# Fitting a minibinder to a DUF695 domain from Aequorivita

The site posed a problem of mixed chemistry: aromatic and aliphatic side chains lay along exposed strands, with aspartates close by. A binder had to cover the greasy surface while accommodating charged and polar groups that are costly to take out of water. The target was a DUF695 domain-containing protein from Aequorivita, possibly a single domain of it, and the binder was a helical minibinder of 74 residues. All structures and binding changes came from a computational model, and none was measured.

Target sequence: MTAKEFWDDFKDFEESLRLDMDFMGEEKKSRTFSYLCAQLDDYCLGLSPIASILGKNTNKKYVLTISCSGKMDLLLYVNRLVDMAPEIEHWEIKALVAGQIETDPNIMSEPFKSDDFSITPKDIRFTVYSWDPEKGIFDLLILLPLNLAEVDDDKLDNAFRAIFKELWGERFVGEKINCLFFTNNAIFEYDFLDLEILEVCLNSFE

Starting binder: MSEEKLEEIEELMREIEELLEREGNPDFAEDVFERRAEIIMELLEETGDYDKAIENLRELLRHLRRYIRQRRRR

Folding the sequences together gives this model.
């Protein structure tokens, strides 16, 4: 299925999708949403649609976000699909999950909970451990509070990548973040910076 | 007791150095690992704290192994 064929088909069923979203909320159990997922898979396996509503009552805007779920080798397919999207009444079409740091003033203070631990972003500091100027990717050393000292590195890695996605978005994580390392020992006196400035910090290396 | 700890430090340093040589990659990240090892040993000389040096070298080795693993799995 081509990008054009996907949008031609979407125009045929998007009203039904909006009706399902209005009555059932944004839940993924609707037949129309399942059909959307299937059509997107036929265009490019590994892409995920996210359908949401912005605004209230008569000022509703329906948003379709196309995510590659961190598979950045699929980014070309996401960009092509979104770039070829026609203007579709009632819909805003977006590539990749957006970050929330500019729209949620309390996000740095709110705990991100995992199964058996939580991370509050404002308690976290980082330093740039190394970077690859040709690829524009960064390795980070994360300074952890003591309550995270015994958490497994793979669990921490998954949690921090989810946090970075929530803060700065899917594109930021996929394009900029390479390896993450964790320490609760500040003896080395790296220039640890508050996590809040991570995006600004990494952008300054160019 | 410090003889046993010194032996462990020497073994940790040998393993770190072997991994850095075996991977044969003179990029910026590997320079950072070498510099970090040097800082750990300088701190040991200044403080005499063998336990802290062992803790820091074990962490450095864990980080280096993680770096190598992630580089290979891309």
């Amino acid at each position: 299925m081509t990008a054009k064929e996907f949008w031609d088909d979407f125009k045929d069923f998007e009203e039904s999708l909006r009706l399902d979203m209005d009555f059932m909320g944004e839940e993924k159990k609707s037949r129309t949403f399942s059909y959307l997922c299937a059509q997107l898979d036929d265009y490019c396996l590994g892409l995920s649609p996210i359908a949401s509503i912005l605004g209230k009552n008569t000022n509703k805007k329906y948003v379709l976000t196309i995510s590659c779920s961190g598979k950045m080798d699929l980014l070309l397919y996401v960009n092509r699909l979104v770039d070829m999207a026609p203007e579709i009444e009632h819909w805003e079409i977006k590539a990749l999950v957006a970050g929330q740091i500019e729209t949620d003033p309390n996000i740095m203070s709110e705990p991100f909970k995992s199964d058996d631990f939580s991370i509050t972003p404002k308690d976290i500091r980082f330093t740039v451990y190394s970077w690859d100027p040709e690829k524009g990717i960064f390795d980070l050393l994360i300074l952890l509070p003591l309550n995270l000292a015994e958490v497994d590195d793979d669990k921490l890695d998954n949690a921090f990548r989810a946090i970075f996605k929530e803060l700065w978005g899917e594109r930021f994580v996929g394009e900029k973040i390479n390896c993450l390392f964790f320490t609760n020992n500040a003896i080395f006196e790296y220039d640890f910076l508050d996590l809040e400035i991570l995006e600004v910090c990494l952008n300054s290396f160019e | 007791m410090s003889e046993e700890k010194l032996e462990e430090i020497e073994e940790l340093m040998r393993e770190i150095e072997e991994l850095l040589e075996r991977e044969g990659n003179p990029d910026f990240a590997e320079d950072v690992f070498e510099r970090r090892a040097e800082i750990i040993m300088e701190l040991l000389e200044e403080t005499g704290d063998y336990d802290k040096a062992i803790e820091n070298l074990r962490e450095l080795l864990r980080h280096l192994r993680r770096y190598i693993r992630q580089r290979r799995r891309r």

At the start, the binder's second helix rested on target Tyr129, while its third crossed target Phe181 and reached Asp153, Asp154 and Asp157. Each variant was compared with the working design, the best found up to that point. Below, residues numbered up to 74 are the binder's, and those above 100 are the target's.

## F28M+R66Q+R69E

F28M+R66Q+R69E gave a poorer predicted binder, with no reliable pose. Loop residue Phe28 had touched target Ser130. On helix 3, Arg66 had formed salt bridges with target Asp154 and Asp157, and Arg69 had grazed Asp154. Removing positive charge and adding an acid beside these aspartates was plausibly unfavorable.

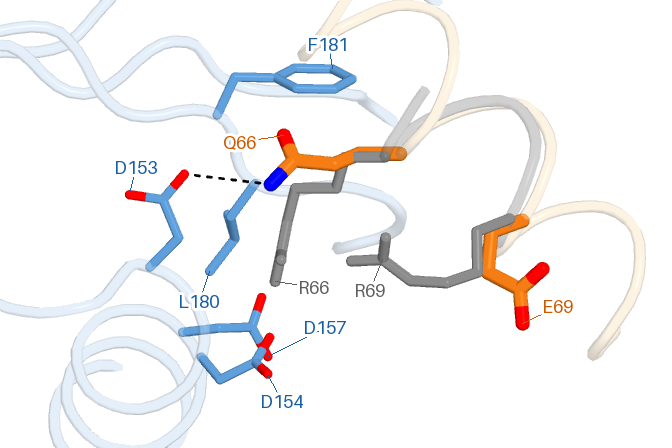
R66Q and R69E near target Asp153, Asp154 and Asp157, with old side chains gray, new ones orange and target residues blue. Here and below, any dashes link polar atoms that lie close in one sampled model; the text follows the consensus of the predictions, so the two can differ.

## R62M+R66Y+R69A

Predicted affinity decreased with R62M+R66Y+R69A. These swaps neutralized the arginines of helix 3 that faced the aspartates, including Arg62, the partner of target Asp153. The model could not place the variant with confidence, so lost charge pairing was only a likely explanation.

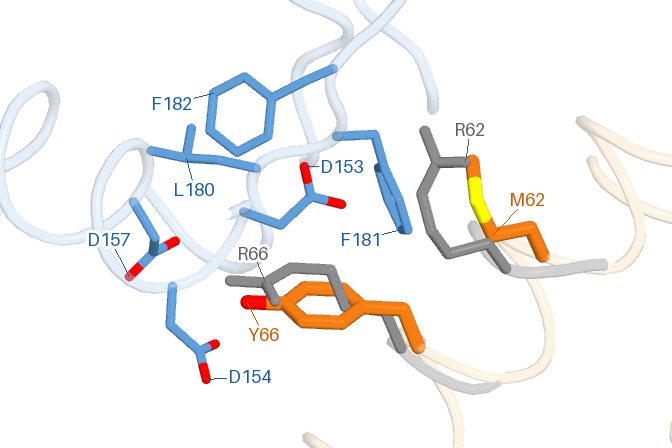
R66Y and R62M beside target Asp153, Asp157 and Phe181.

## F28L+R36Y+K52R

F28L+R36Y+K52R was a poorer predicted binder. Arg36 on helix 2 had lain against target Tyr129 and hydrogen-bonded to it, whereas Lys52 on helix 3 only brushed Asn185. A rigid tyrosine may have fitted less well than the flexible arginine, but the loop also lost its ring, and no dependable pose separated the effects.

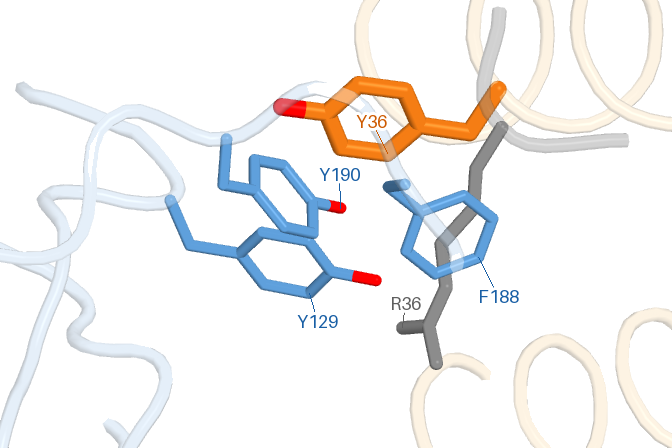
R36Y with target Tyr129, Phe188 and Tyr190.

## F28V+E59F+R62K

With F28V+E59F+R62K, predicted affinity decreased sharply. Glu59 on helix 3 had hydrogen-bonded to target Thr183, which phenylalanine's side chain could not do. Lysine kept the charge at 62 with a shorter reach, and valine shrank the loop side chain. The docking was too uncertain to show which mattered.

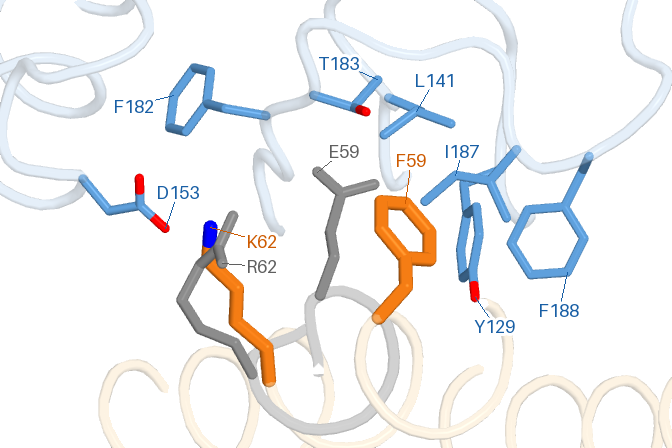
E59F and R62K near target Asp153, Phe182 and Thr183.

## L43W+R66L+Q70L

L43W+R66L+Q70L made a poorer predicted binder. Leu43 on helix 2 had made no steady contact, and Gln70 on helix 3 had rested on target Cys179. No trustworthy pose emerged, though leucine at 66 could not have kept arginine's salt bridges, a probable cost.

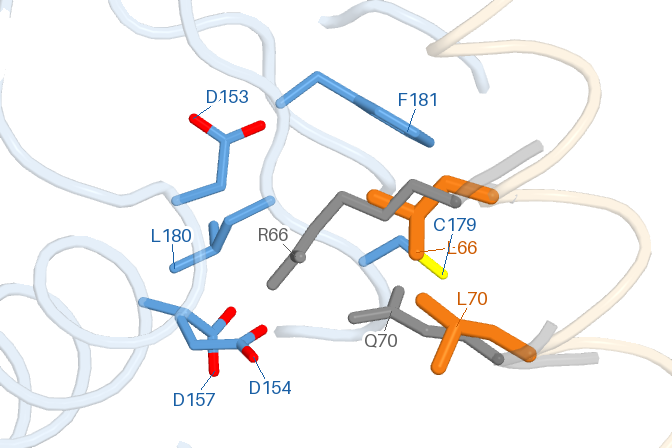
R66L and Q70L with target Asp154, Asp157, Cys179 and Phe181.

## A29H+K52Q+H63L

A large decrease in predicted affinity followed A29H+K52Q+H63L. His63 on helix 3 had packed against target Phe181 and hydrogen-bonded to the backbone of Phe182; leucine offered neither a ring nor a polar group. Histidine also added bulk at 29, where helix 2 skimmed target Ser130 and Asp139. With the pose unresolved, either could have contributed.

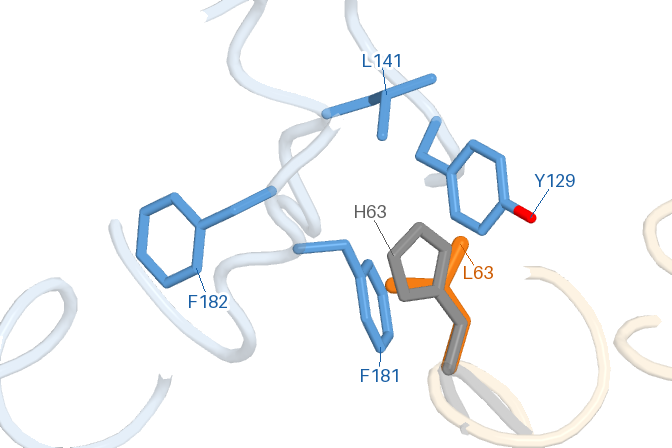
H63L near target Phe181 and Phe182, with the variant laid onto the earlier design's pose.

## K52Q+R66K+Q70F

K52Q+R66K+Q70F was a better predicted binder and became the working design. Lys66 kept the salt bridge to target Asp157 and the hydrogen bond to the Leu180 backbone, and paired with Asp153 instead of Asp154, while Arg62 lost its own bridge to Asp153. Phe70 put a larger nonpolar surface against target Cys179, and Gln52 still only grazed Asn185. Retained charge with added packing may explain the gain, though no swap was isolated.

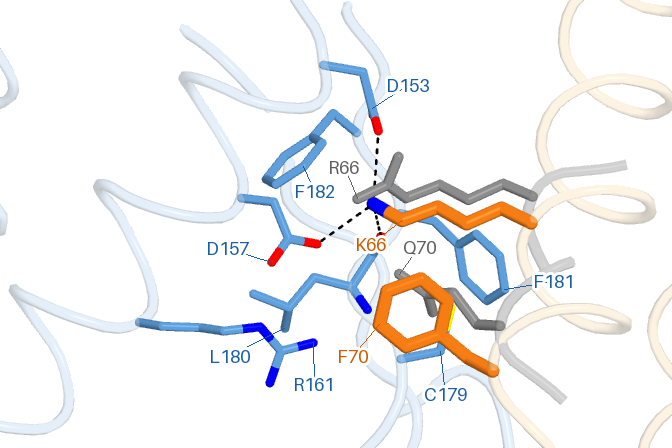
R66K and Q70F against target Asp153, Asp157, Cys179 and Leu180.

## P26E+L43R+H63F

Predicted affinity increased with P26E+L43R+H63F, and all three swaps were carried forward. Phe63 gave up histidine's backbone hydrogen bond but packed against target Tyr129, Leu141, Phe181 and Phe182, a nonpolar patch suited to an aromatic ring. This seemed the likeliest source of the gain, since Glu26 in the loop made no steady contact and Arg43 only brushed target Glu189. Binder Arg35 lost a salt bridge to that glutamate.

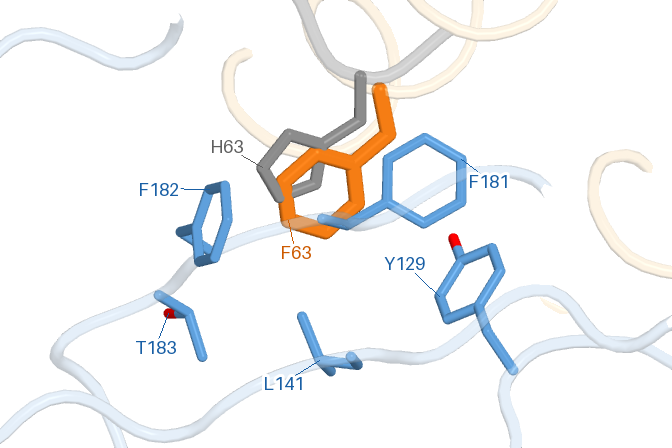
H63F among target Tyr129, Leu141, Phe181 and Phe182.

## D27N+R36M+N56D

D27N+R36M+N56D was a much poorer predicted binder. Arg36 had packed against target Tyr129 and Tyr190, hydrogen-bonding to the backbone of the first and to the second as well; Met36 touched Phe188 instead. Asp56 on helix 3 brought a charge against target Ile187, and loop position 27 stayed out of contact. Losing the hold on Tyr129 without a replacement may have been costly.

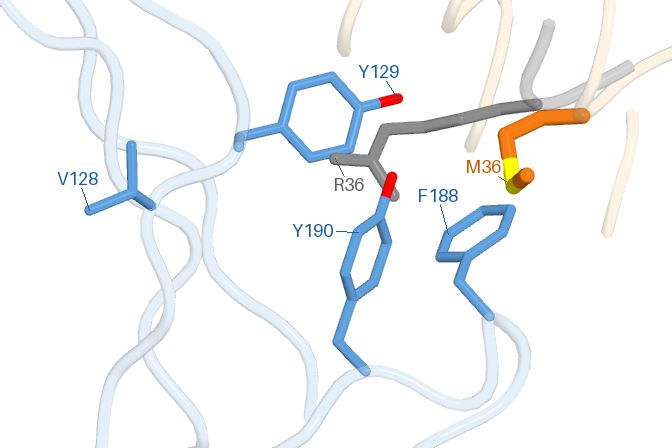
R36M with target Tyr129, Phe188 and Tyr190.

## R43L+K66L+F70I

Predicted affinity decreased steeply for R43L+K66L+F70I. Leu66 still touched target Phe181 but lost the aspartate salt bridges and the bond to the Leu180 backbone. Ile70 kept Cys179 but not Asn178, and Leu43 made no steady contact. New packing between helix 2 and target Phe188 apparently could not compensate.

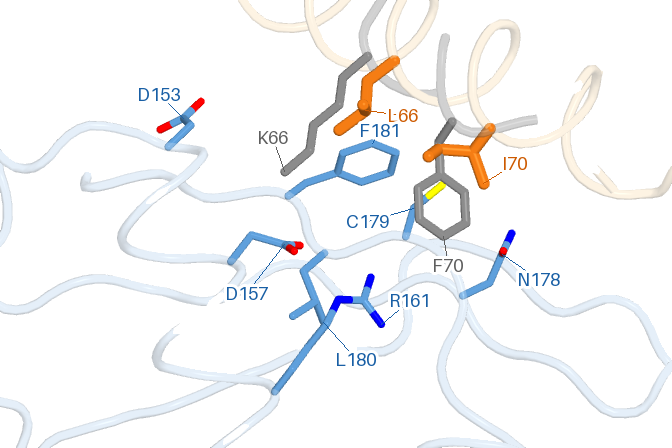
K66L and F70I near target Asp153, Asp157, Asn178 and Cys179.

## I39T+E55Y+E59R

I39T+E55Y+E59R yielded a far poorer predicted binder that could not be docked reliably. On helix 3, Glu55 and Glu59 had hydrogen-bonded to target Asn185 and Thr183, while Ile39 on helix 2 had leaned on Glu189. The bulkier replacements for the glutamates may have disrupted this polar edge.

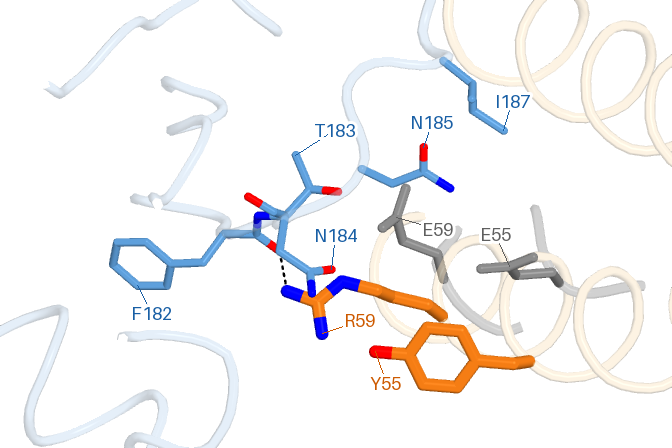
E59R and E55Y near target Thr183 and Asn185.

## F33L+R36M+I39T

F33L+R36M+I39T, all on helix 2, greatly decreased predicted affinity. The binder shifted: Leu33 kept target Tyr129 but lost Phe181, Met36 moved to Leu141 and Phe188, and Thr39 hydrogen-bonded to Asp191. Val32 left Tyr129 and Ser130. The Phe33 ring may have helped hold the original alignment by spanning the target's aromatics.

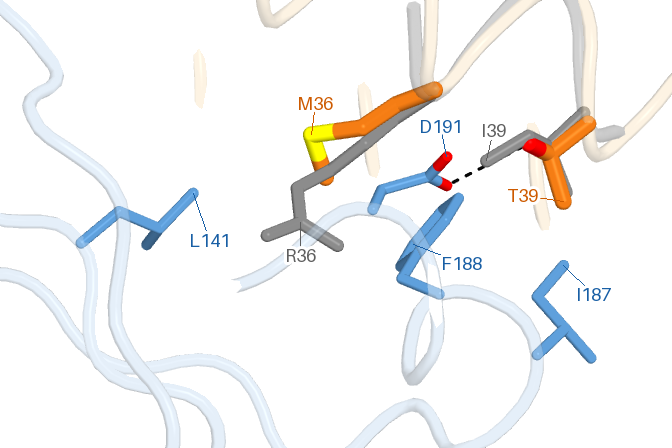
R36M and I39T near target Leu141, Phe188 and Asp191, with the old binder laid onto the new pose.

## F28A+I39N+K66Y

The F28A+I39N+K66Y variant was a poorer predicted binder. Tyr66 packed on target Cys179 and Phe181 but lost lysine's salt bridges and backbone hydrogen bond. Ala28 and Asn39 only skimmed target Asp132 and Glu189, where their predecessors had packed. A new bridge from Arg69 to target Asp154 did not appear to make up for these losses.

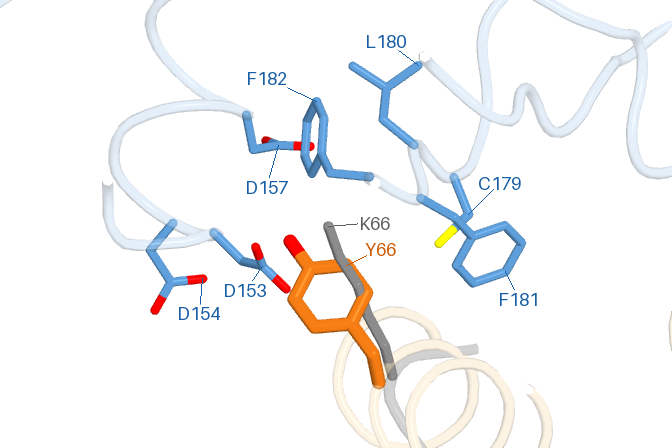
K66Y with target Asp153, Asp157, Cys179 and Phe181.

## I39Q+R43E+R62L

Predicted affinity decreased under I39Q+R43E+R62L. Gln39 gained a hydrogen bond to target Glu189, but Glu43 put a like charge near the same residue, and repulsion may have outweighed the bond. Leu62 also lost arginine's light contact with target Asp153 and Phe182.

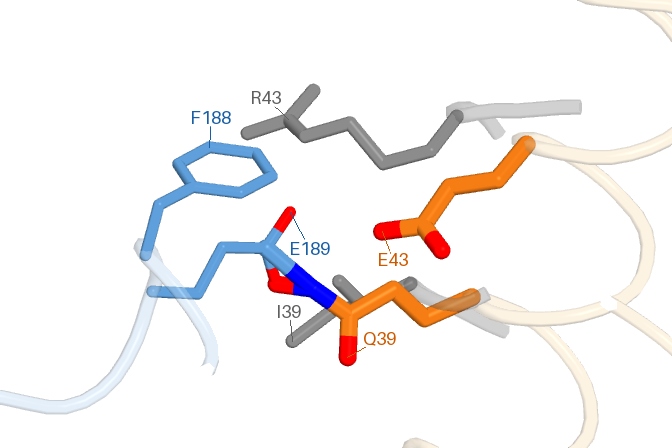
R43E and I39Q beside target Phe188 and Glu189.

## V32S+R36M+Y67K

V32S+R36M+Y67K produced a better predicted binder, which became the working design. On helix 3, Lys67 kept tyrosine's packing against target Asp139 and Phe181, reached Cys179 and added a salt bridge to Asp139. On helix 2, Ser32 supplied the hydrogen bond to the target's Tyr129 backbone that Arg36 had made, while Met36 packed on Tyr129 and Phe188. Phe28 gained target Ile137 and Asp139.

R36M had also appeared in two much poorer predicted binders, so its value probably depended on its neighbors. Only here did the methionine stay on Tyr129, with serine taking over the polar role.

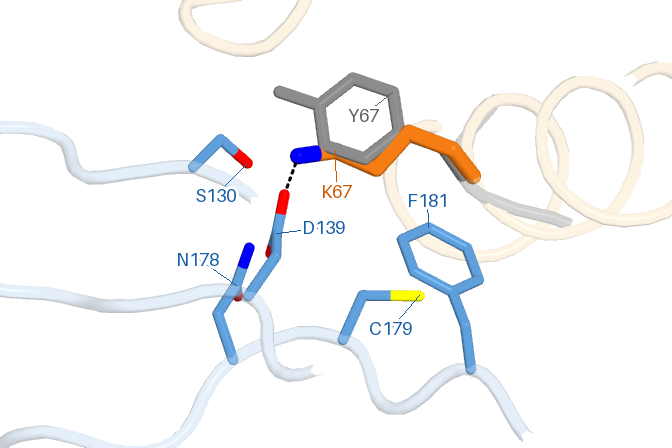
Y67K against target Asp139, Cys179 and Phe181.

## F28P+I39G+N56D

F28P+I39G+N56D left predicted affinity about the same and was not adopted. Phe28 had spread across target Ser130, Trp131, Asp132, Ile137 and Asp139, whereas Pro28 touched only Asp132. Positions 39 and 56 both lost target Ile187, though Asp56 kept the hydrogen bond to Asn185. The contacts did not explain why so much lost packing cost so little.

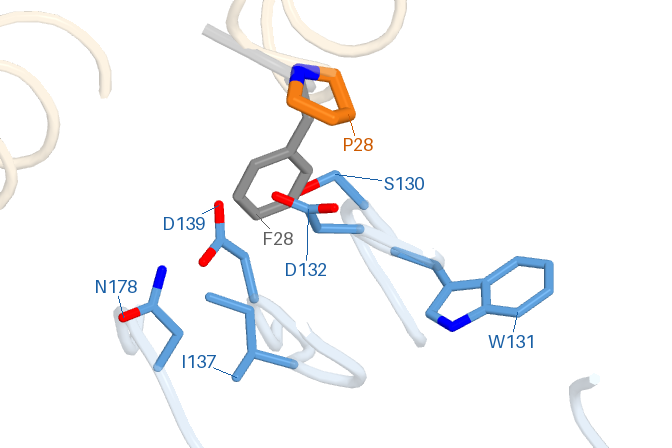
F28P near target Ser130, Trp131, Asp132 and Ile137.

## E59I+R62I+F70M

E59I+R62I+F70M, all on helix 3, was a markedly poorer predicted binder. Ile59 traded the hydrogen bond to target Thr183 for packing on Phe188. Arg62 had by then regained its bridge to target Asp153 and bonded to the Phe182 backbone; isoleucine did neither. Met70 lost target Asn178, and Phe28 lost much of its packing. These polar partners seemed ill served by nonpolar replacements.

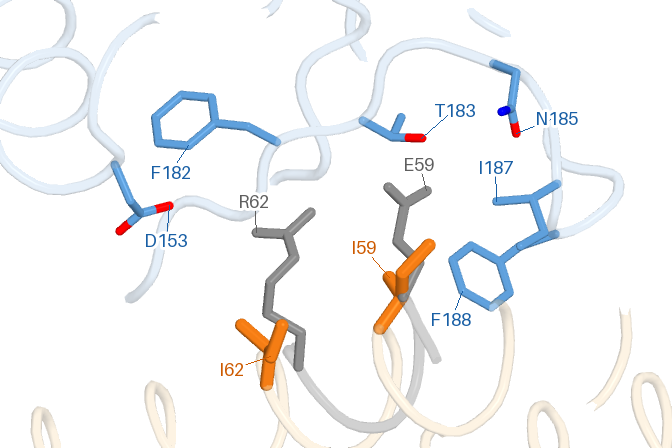
E59I and R62I with target Asp153, Phe182, Thr183 and Phe188.

## F28S+I40M+R74A

With F28S+I40M+R74A, predicted affinity decreased, and the working design stood. Ser28 only grazed target Trp131 and Asp132, Met40 on helix 2 gained packing on Phe188, and the terminal position 74 stayed out of contact. Losing the ring was a plausible cause, although the proline variant had shown it was not always needed.

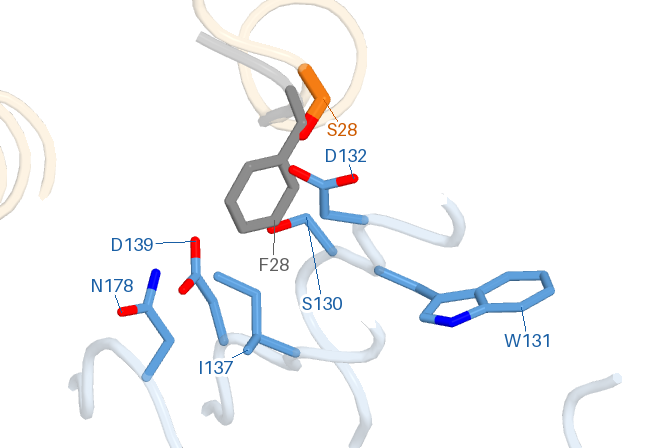
F28S near target Trp131, Asp132 and Ile137.

## The resulting design

The best design combined K52Q+R66K+Q70F, P26E+L43R+H63F and V32S+R36M+Y67K. It was a far better predicted binder than the start, and its interface was modelled with confidence.

Final binder: MSEEKLEEIEELMREIEELLEREGNEDFAEDSFERMAEIIMERLEETGDYDQAIENLRELLRFLRKKIRFRRRR

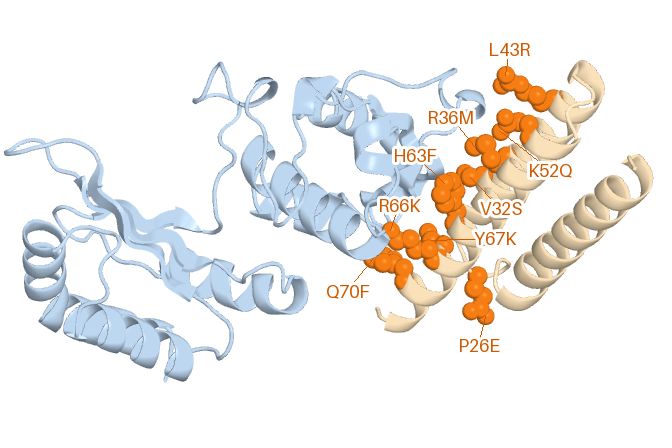
The whole final complex, with the target pale blue, the binder pale orange and side chains that differ from the start as orange spheres.

## What this target wants

The predictions favored an aromatic center bordered by positive charges and hydrogen bonds, although swaps always came in groups and each preference remained an inference. Binder Phe33 and Phe63 covered the target's nonpolar patch around Tyr129, Leu141 and Phe181, and Phe70 covered Asn178 and Cys179. Aliphatic side chains at these positions appeared only in poorer predicted binders.

Long, basic side chains were favored along helix 3: Arg62 for target Asp153, Lys66 for Asp153 and Asp157, and Lys67 for Asp139. Every variant with a neutral residue at 62 or 66, or without Glu59 facing target Thr183, had lower predicted affinity. On helix 2, Met36 was favored in the company of Lys67 and a small hydrogen-bonding Ser32 at target Tyr129. Phenylalanine was a reasonable choice at 28, though proline was tolerated in one combination.

The predictions argued against placing acids near the target's carboxylates, stripping the central rings, and trading polar contacts with Asp153, Asp157 or Thr183 for more nonpolar surface.